# A nanobody against a Comamonas DUF1488 protein

The target, a DUF1488 family protein from Comamonas, or possibly one domain of it: MDQMDAGATYAMSPRRVVFEYQANNEARSAAISGDALERLTGAKDLAGAQQSLEAYRAHWQEIHGLAATKHDQGQEPVVIRVGDIPAS

The starting binder, a nanobody (VHH): EVQLVESGGGLVQPGGSLRLSCVGSGRTFGDRIVGWYRQAPGQEPEFLARIHVFEVAEYADSVKGRFTISRDLAKSTVYLQMDYLKPEDTAVYYCNAYSSLRKDEAWGQGTQVTVSS

Structure prediction before any mutation:
């Protein structure tokens, strides 16, 4: 069973949130870029760690779903970029 | 299941350097947060450094500028480069692999580092 990663971390250079998700009953690691996170959530400017982590936590299920899909396509490690976010 | 083996410990003179290795096994080692800790006799265990999958590293203040953690995913290995070693660095050094999602840990058996003239 997957769950929100309360231990997710923010990193600079590039801006991203690093998190763990479940794929095939194993915990795997992924990142979502700041730009992808902004597009996913509709936020215009996620300035810094607190806002980015809050955005991740609010949308973790969709983010983990995207990560699992990329994992199933053979990507290791998974990085979710803006191009991975469906157009609205 | 992740299993860890430390190596690279030994005797070194003050001011010297050592590089410790933590070799991990298991399918998900490359997905774990890996840290280094040490414990000297009669002391509490001390966190030194940790590294995430995407090479995001964190250090204890006591070792910043002297110790560097790095990761080679292809070799399933995490390194601790220790420079400017002092007698106070004498301890058994352990690596640890942690899953923030599952909140479980695996530990190595430790490698002795002795800094003595």
């Amino acid at each position: 069973m997957d769950q929100m990663d309360a231990g997710a971390t923010y990193a600079m250079s590039p801006r991203r949130v690093v998190f763990e998700y479940q794929a095939n009953n194993e915990a795997r690691s992924a990142a979502i870029s700041g730009d992808a996170l902004e597009r996913l959530t509709g936020a215009k400017d996620l300035a810094g760690a607190q806002q980015s982590l809050e955005a991740y936590r609010a949308h973790w299920q969709e983010i983990h779903g995207l990560a699992a899909t990329k994992h199933d396509q053979g990507q290791e490690p998974v990085v979710i970029r803006v191009g991975d976010i469906p157009a609205s | 299941e992740v299993q860890l083996v430390e190596s690279g410990g030994g005797l070194v003179q003050p001011g010297g350097s050592l590089r410790l290795s933590c070799v991990g096994s298991g399918r998900t080692f490359g997905d774990r947060i890996v840290g280094w800790y040490r414990q000297a006799p009669g002391q509490e265990p001390e966190f030194l450094a940790r590294i995430h999958v995407f090479e995001v590293a964190e250090y204890a203040d006591s070792v910043k500028g002297r110790f560097t953690i790095s990761r080679d995913l292809a070799k399933s290995t995490v390194y601790l480069q220790m420079d400017y070693l002092k007698p106070e660095d004498t301890a058994v050094y352990y690596c640890n692999a942690y899953s923030s999602l599952r909140k479980d840990e695996a530990w190595g058996q430790g490698t002795q580092v002795t800094v003595s003239s």

The site lies mainly on target strands, including V18, E20 and E26 through A31, with nearby loop residues such as Q3, D5 and P77. All three binder CDRs reach it. Numbering is sequential along each chain, not an antibody scheme, and residues belong to the binder unless marked as the target's.

All structures and binding outcomes here are computed, with no experiment behind them. Each design is compared with the baseline, the best design so far.

## CDR3 and the loops beside it

The first design is D31G+S100N. D31 forms a salt bridge with target R28 and hydrogen bonds with target S29, while S100 hydrogen-bonds to target D5 and packs against target G7. Predicted affinity class: severely compromised. Both positions keep only a backbone hydrogen bond, and R32 loses its salt bridge to target E20. The lost polar contacts probably explain the drop.

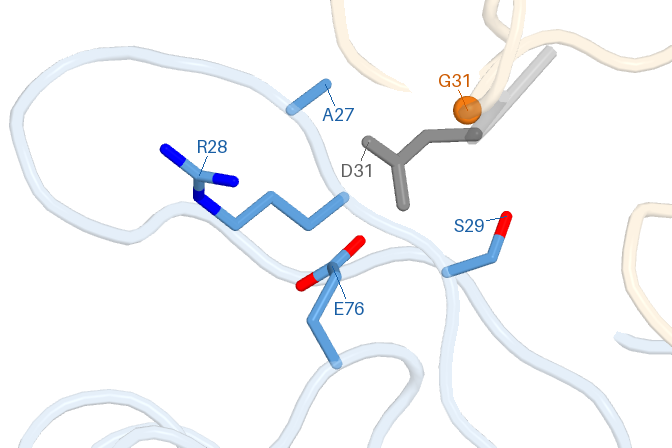
D31G near target R28 and S29, with the old side chain gray, the new one orange and target residues blue. These views use one predicted model apiece and draw its polar contacts as dashes; the description keeps to bonds found in a majority of the models.

Next is F54Y+L101F. F54 rests against target V18, A30, A31, P77 and V79, and L101 nestles among target Q3, D5, E20, Y21, Q22 and A27. Predicted affinity turns out far lower, and no reliable complex emerges. Both replacements are larger, so either may overfill a close fit.

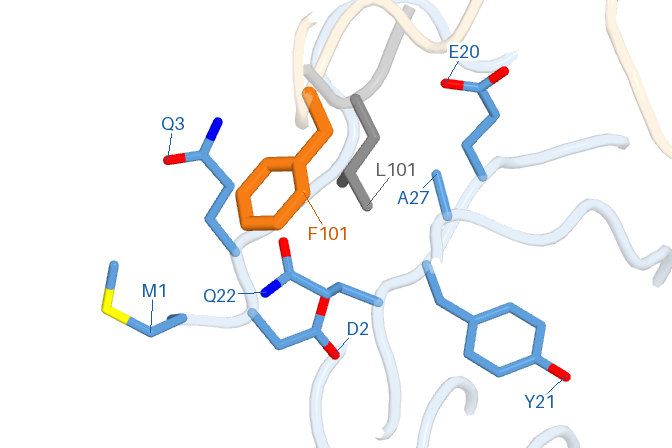
L101F among target Q3, E20, Y21, Q22 and A27.

R27K+S100D alters R27, which pairs with target E26, and S100, the partner of target D5. This variant is expected to bind much worse, with no dependable placement. Lysine keeps the positive charge, whereas aspartate would face acidic target D5 and E20, making repulsion a plausible cause.

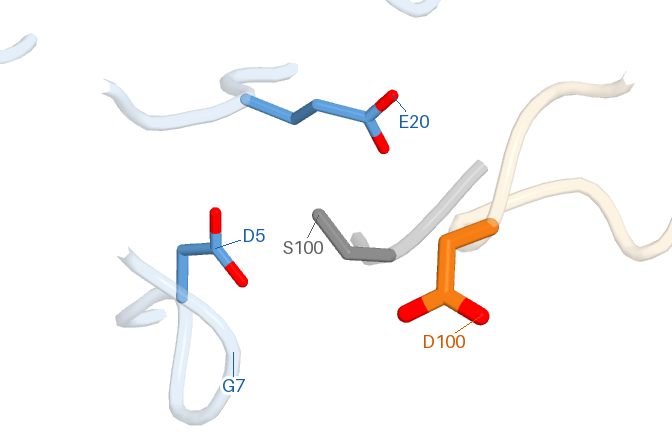
S100D beside target D5, G7 and E20.

## Around CDR2

In V56I+E105S, V56 packs against target A11, while E105 has no lasting target contact. Predicted affinity class: improved, so this becomes the baseline. I56 still meets target A11 and S105 stays clear, leaving the gain unexplained by contacts. Removing a negative charge might help against this acidic site.

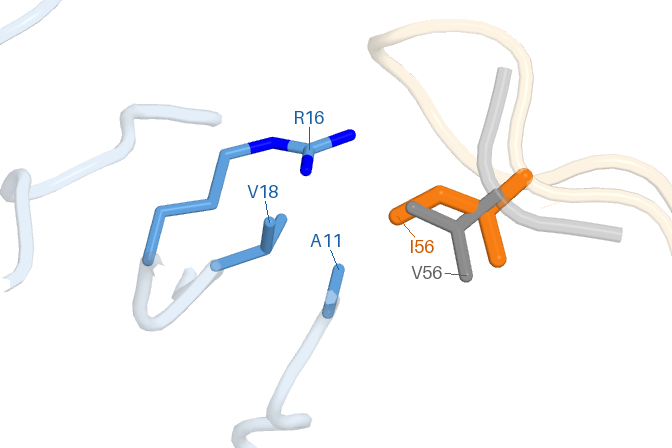
V56I with target A11, R16 and V18.

H52N+A57T replaces H52, which only grazes target T9, and A57, which makes no consistent contact. Computed affinity turns out higher, and both mutations join the baseline. N52 brushes target V18 and T57 remains off the interface, so the contacts offer no clear reason.

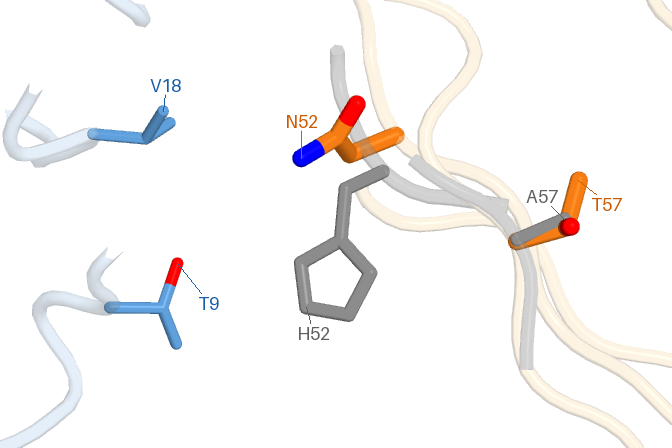
H52N+A57T near target T9 and V18.

## The charged residues of CDR1 and CDR3

D31Y+R102V changes D31, paired with target R28, and R102, which hydrogen-bonds to the backbone of target N25 and lies against target A27. The model has this variant binding much worse. Y31 finds hydrogen bonds to target H71 and E76, but V102 hardly reaches the target, and both D31 and R32 salt bridges disappear. The new bonds apparently cannot repay those losses.

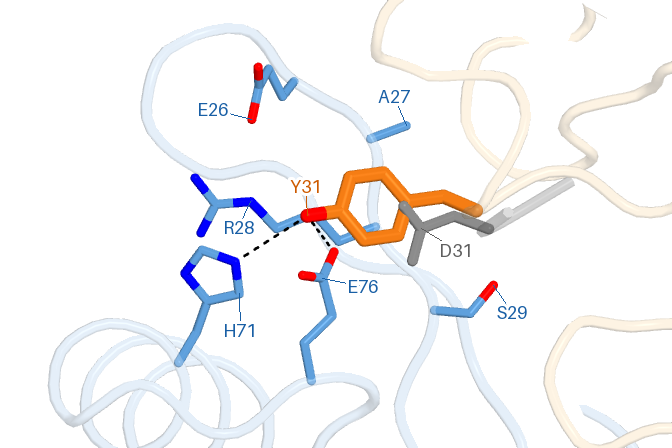
D31Y with target R28, S29, H71 and E76.

I56V+R102L reverts I56, now lightly touching target A11, R16 and V18, and again replaces the partner of target N25. Predicted affinity class: heavily compromised. V56 packs on target A11 and L102 on target A27, but the bond to target N25 and the R32 salt bridge are gone. Valine served at 56 before, which casts suspicion on losing arginine at 102.

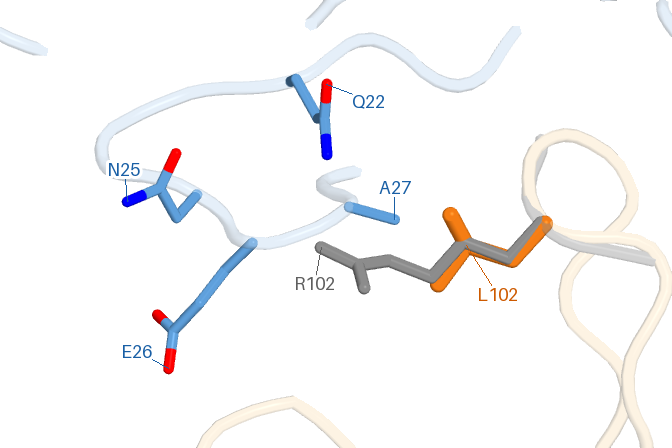
R102L beside target Q22, N25 and A27.

D31R+R32N changes both D31, opposite target R28, and R32, which pairs with target E20 and bonds to the backbone of target A27. Modelled affinity turns out far lower. R31 makes only glancing contact, and N32 touches target E20 with a backbone hydrogen bond but no charge pairing. The loop seems to need each charge facing its opposite.

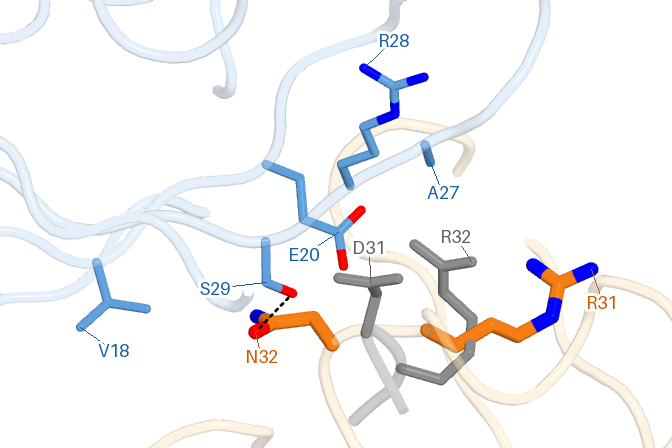
D31R+R32N facing target E20, A27, R28 and S29.

## The hydrophobic patch and the contacts near target D5

I56Y+S100V alters the light contact of I56 near target A11 and the hydrogen bond from S100 to target D5. This variant is predicted to bind much worse, without a credible bound arrangement. Valine has no hydroxyl to offer target D5, and tyrosine may be too bulky.

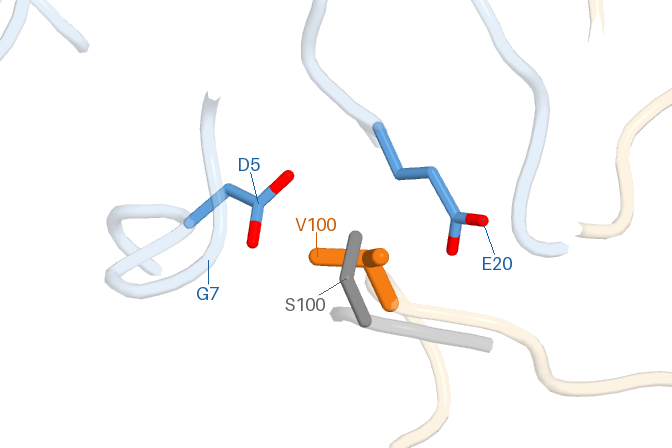
S100V laid onto the earlier pose, near target D5, G7 and E20.

R32S+F54L replaces R32, the partner of target E20, and F54, which covers the patch around target V18 and V79. Predicted affinity class: severely compromised, with no trustworthy complex. Serine cannot form the salt bridge and leucine offers less surface than phenylalanine. Either could be responsible.

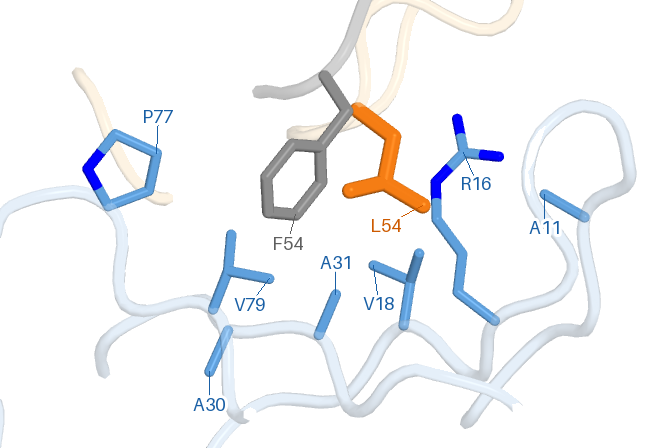
F54L laid onto the earlier pose, among target V18, A30, A31, P77 and V79.

In V53A+S100T, V53 leans on target S29 and P77, while S100 meets target D5, G7 and E20. Predicted affinity turns out higher, and the baseline takes both mutations. T100 preserves serine's contacts. A53 just skims target S29, which F54 now packs against, and D31 gives up one hydrogen bond there. Threonine may steady the loop, or alanine may let F54 settle closer.

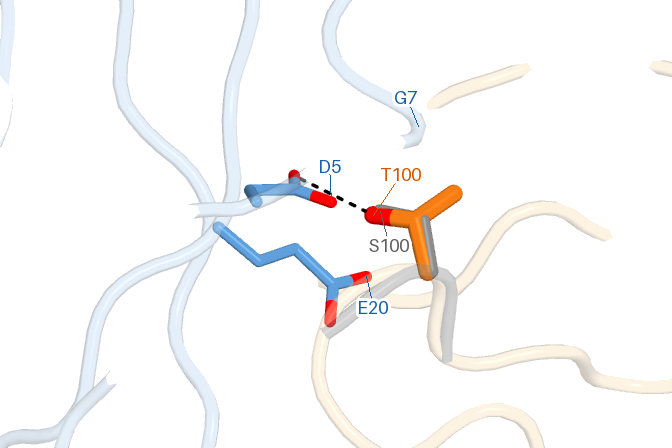
S100T with target D5, G7 and E20.

## Around target E20 and R28

R32G+T100S changes R32, paired with target E20, and T100, bonded to target D5. This variant is expected to bind far worse. S100 keeps threonine's contacts, but G32 scarcely meets the target, T28 loses its packing and D31 loses its salt bridge. That points toward R32 supporting the rest of CDR1.

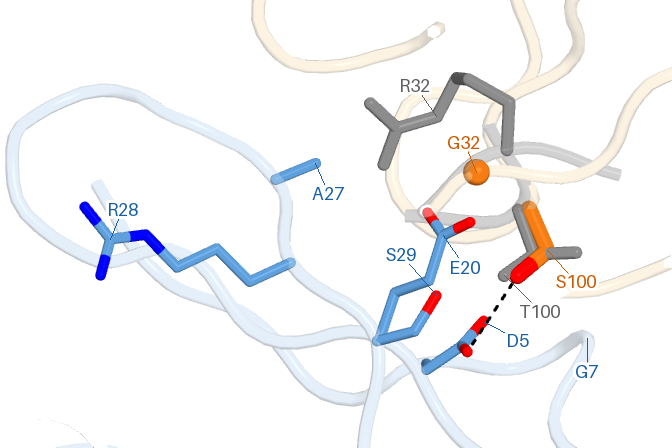
R32G+T100S with target D5, G7, E20, A27 and R28.

D31E+L101S alters D31, against target R28 and S29, and L101, packed around target Y21 and Q22. Predicted affinity class: greatly compromised, and the binder finds no convincing position. Serine would give up much of leucine's packing, while glutamate keeps the charge but may overreach.

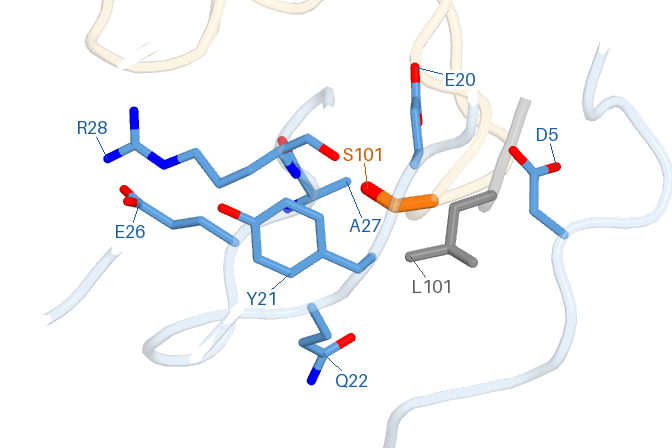
L101S laid onto the earlier pose, near target E20, Y21, Q22 and A27.

I56S+T100I replaces I56, resting on target A11, and T100, which bonds to target D5. Computed affinity turns out far lower, with no reliable docking. Isoleucine, like valine, branches as threonine does but lacks its hydroxyl, suggesting that shape alone is insufficient at 100. Serine at 56 may also cost nonpolar contact.

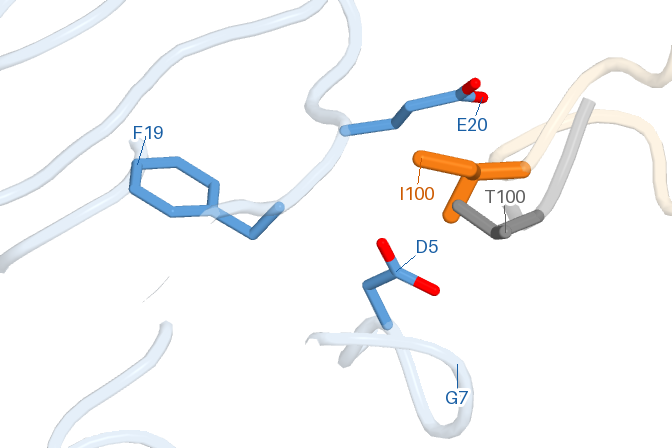
T100I laid onto the earlier pose, beside target D5, G7, F19 and E20.

S99G+T100S changes S99, hydrogen-bonded to target E20, together with its neighbor facing target D5. The prediction is that this variant binds much worse. The binder shifts: G99 only brushes target A27, S100 loses steady contact, and R27 leaves target E26 as CDR1 picks up target H71 and E76. Since serine works at 100 in earlier baselines, the flexible, hydroxyl-free G99 is the likelier cause.

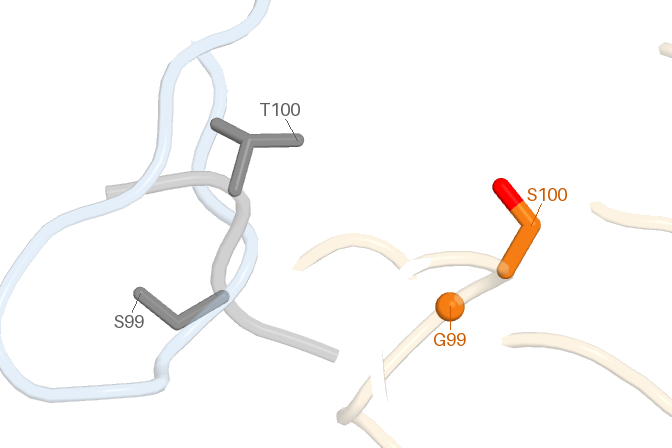
S99G+T100S with the old binder laid onto the new pose, and no target residue close enough to draw.

S99R+L101K alters the S99 bond to target E20 and the L101 packing beside it. Predicted affinity class: severely compromised, with no dependable complex. Positive charges might seem suited to nearby acids, but these long side chains probably fit poorly where serine and leucine sit.

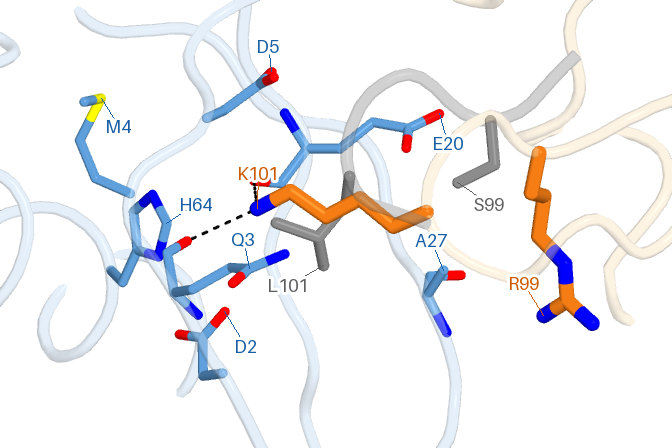
S99R+L101K near target D2, Q3, D5, E20 and A27.

D31Q+I56D replaces D31, paired with target R28, and I56, against target A11. Modelled affinity turns out lower. Q31 hydrogen-bonds to target S29 and E76, and D56 forms a salt bridge with target R16. However, the original salt bridges at 31 and 32 vanish, and the new contacts appear not to compensate.

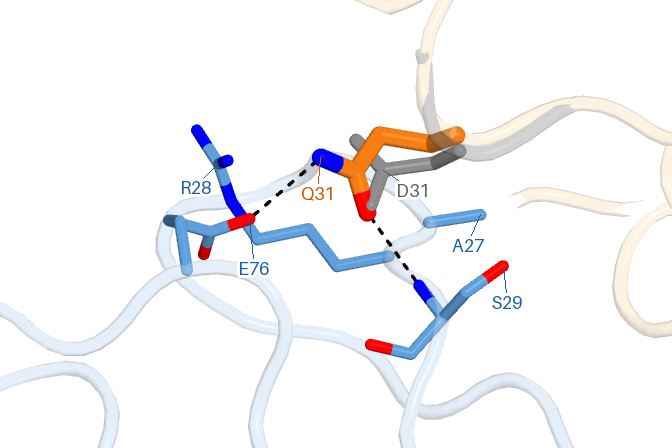
D31Q with target A27, R28, S29 and E76.

## The whole interface

The best design carries H52N+V53A+V56I+A57T+S100T+E105S. It is predicted to bind far better than the start, with a confidently modelled interface.

Its sequence: EVQLVESGGGLVQPGGSLRLSCVGSGRTFGDRIVGWYRQAPGQEPEFLARINAFEITEYADSVKGRFTISRDLAKSTVYLQMDYLKPEDTAVYYCNAYSTLRKDSAWGQGTQVTVSS

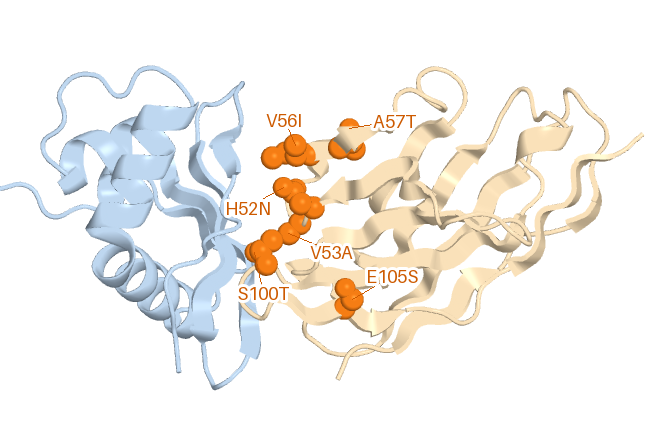
The final complex, with the target pale blue, the binder pale orange and side chains that differ from the start as orange spheres.

The predictions favor small adjustments around a preserved set of contacts, although paired mutations leave individual contributions uncertain. In CDR1, they favor matched charges: R27 with target E26, D31 with target R28, and R32 with target E20. In CDR2, they favor phenylalanine at 54 over the hydrophobic patch of target V18, A30, A31, P77 and V79, with a branched nonpolar residue at 56 against target A11.

In CDR3, the favored pattern is serine at 99 for target E20, a small hydroxyl-bearing residue at 100 for target D5, leucine at 101 for close packing, and arginine at 102 to reach the backbone of target N25. The predictions argue against resizing 54 or 101, dropping the hydroxyl at 99 or 100, or trading the CDR1 salt bridges for new contacts at the rim.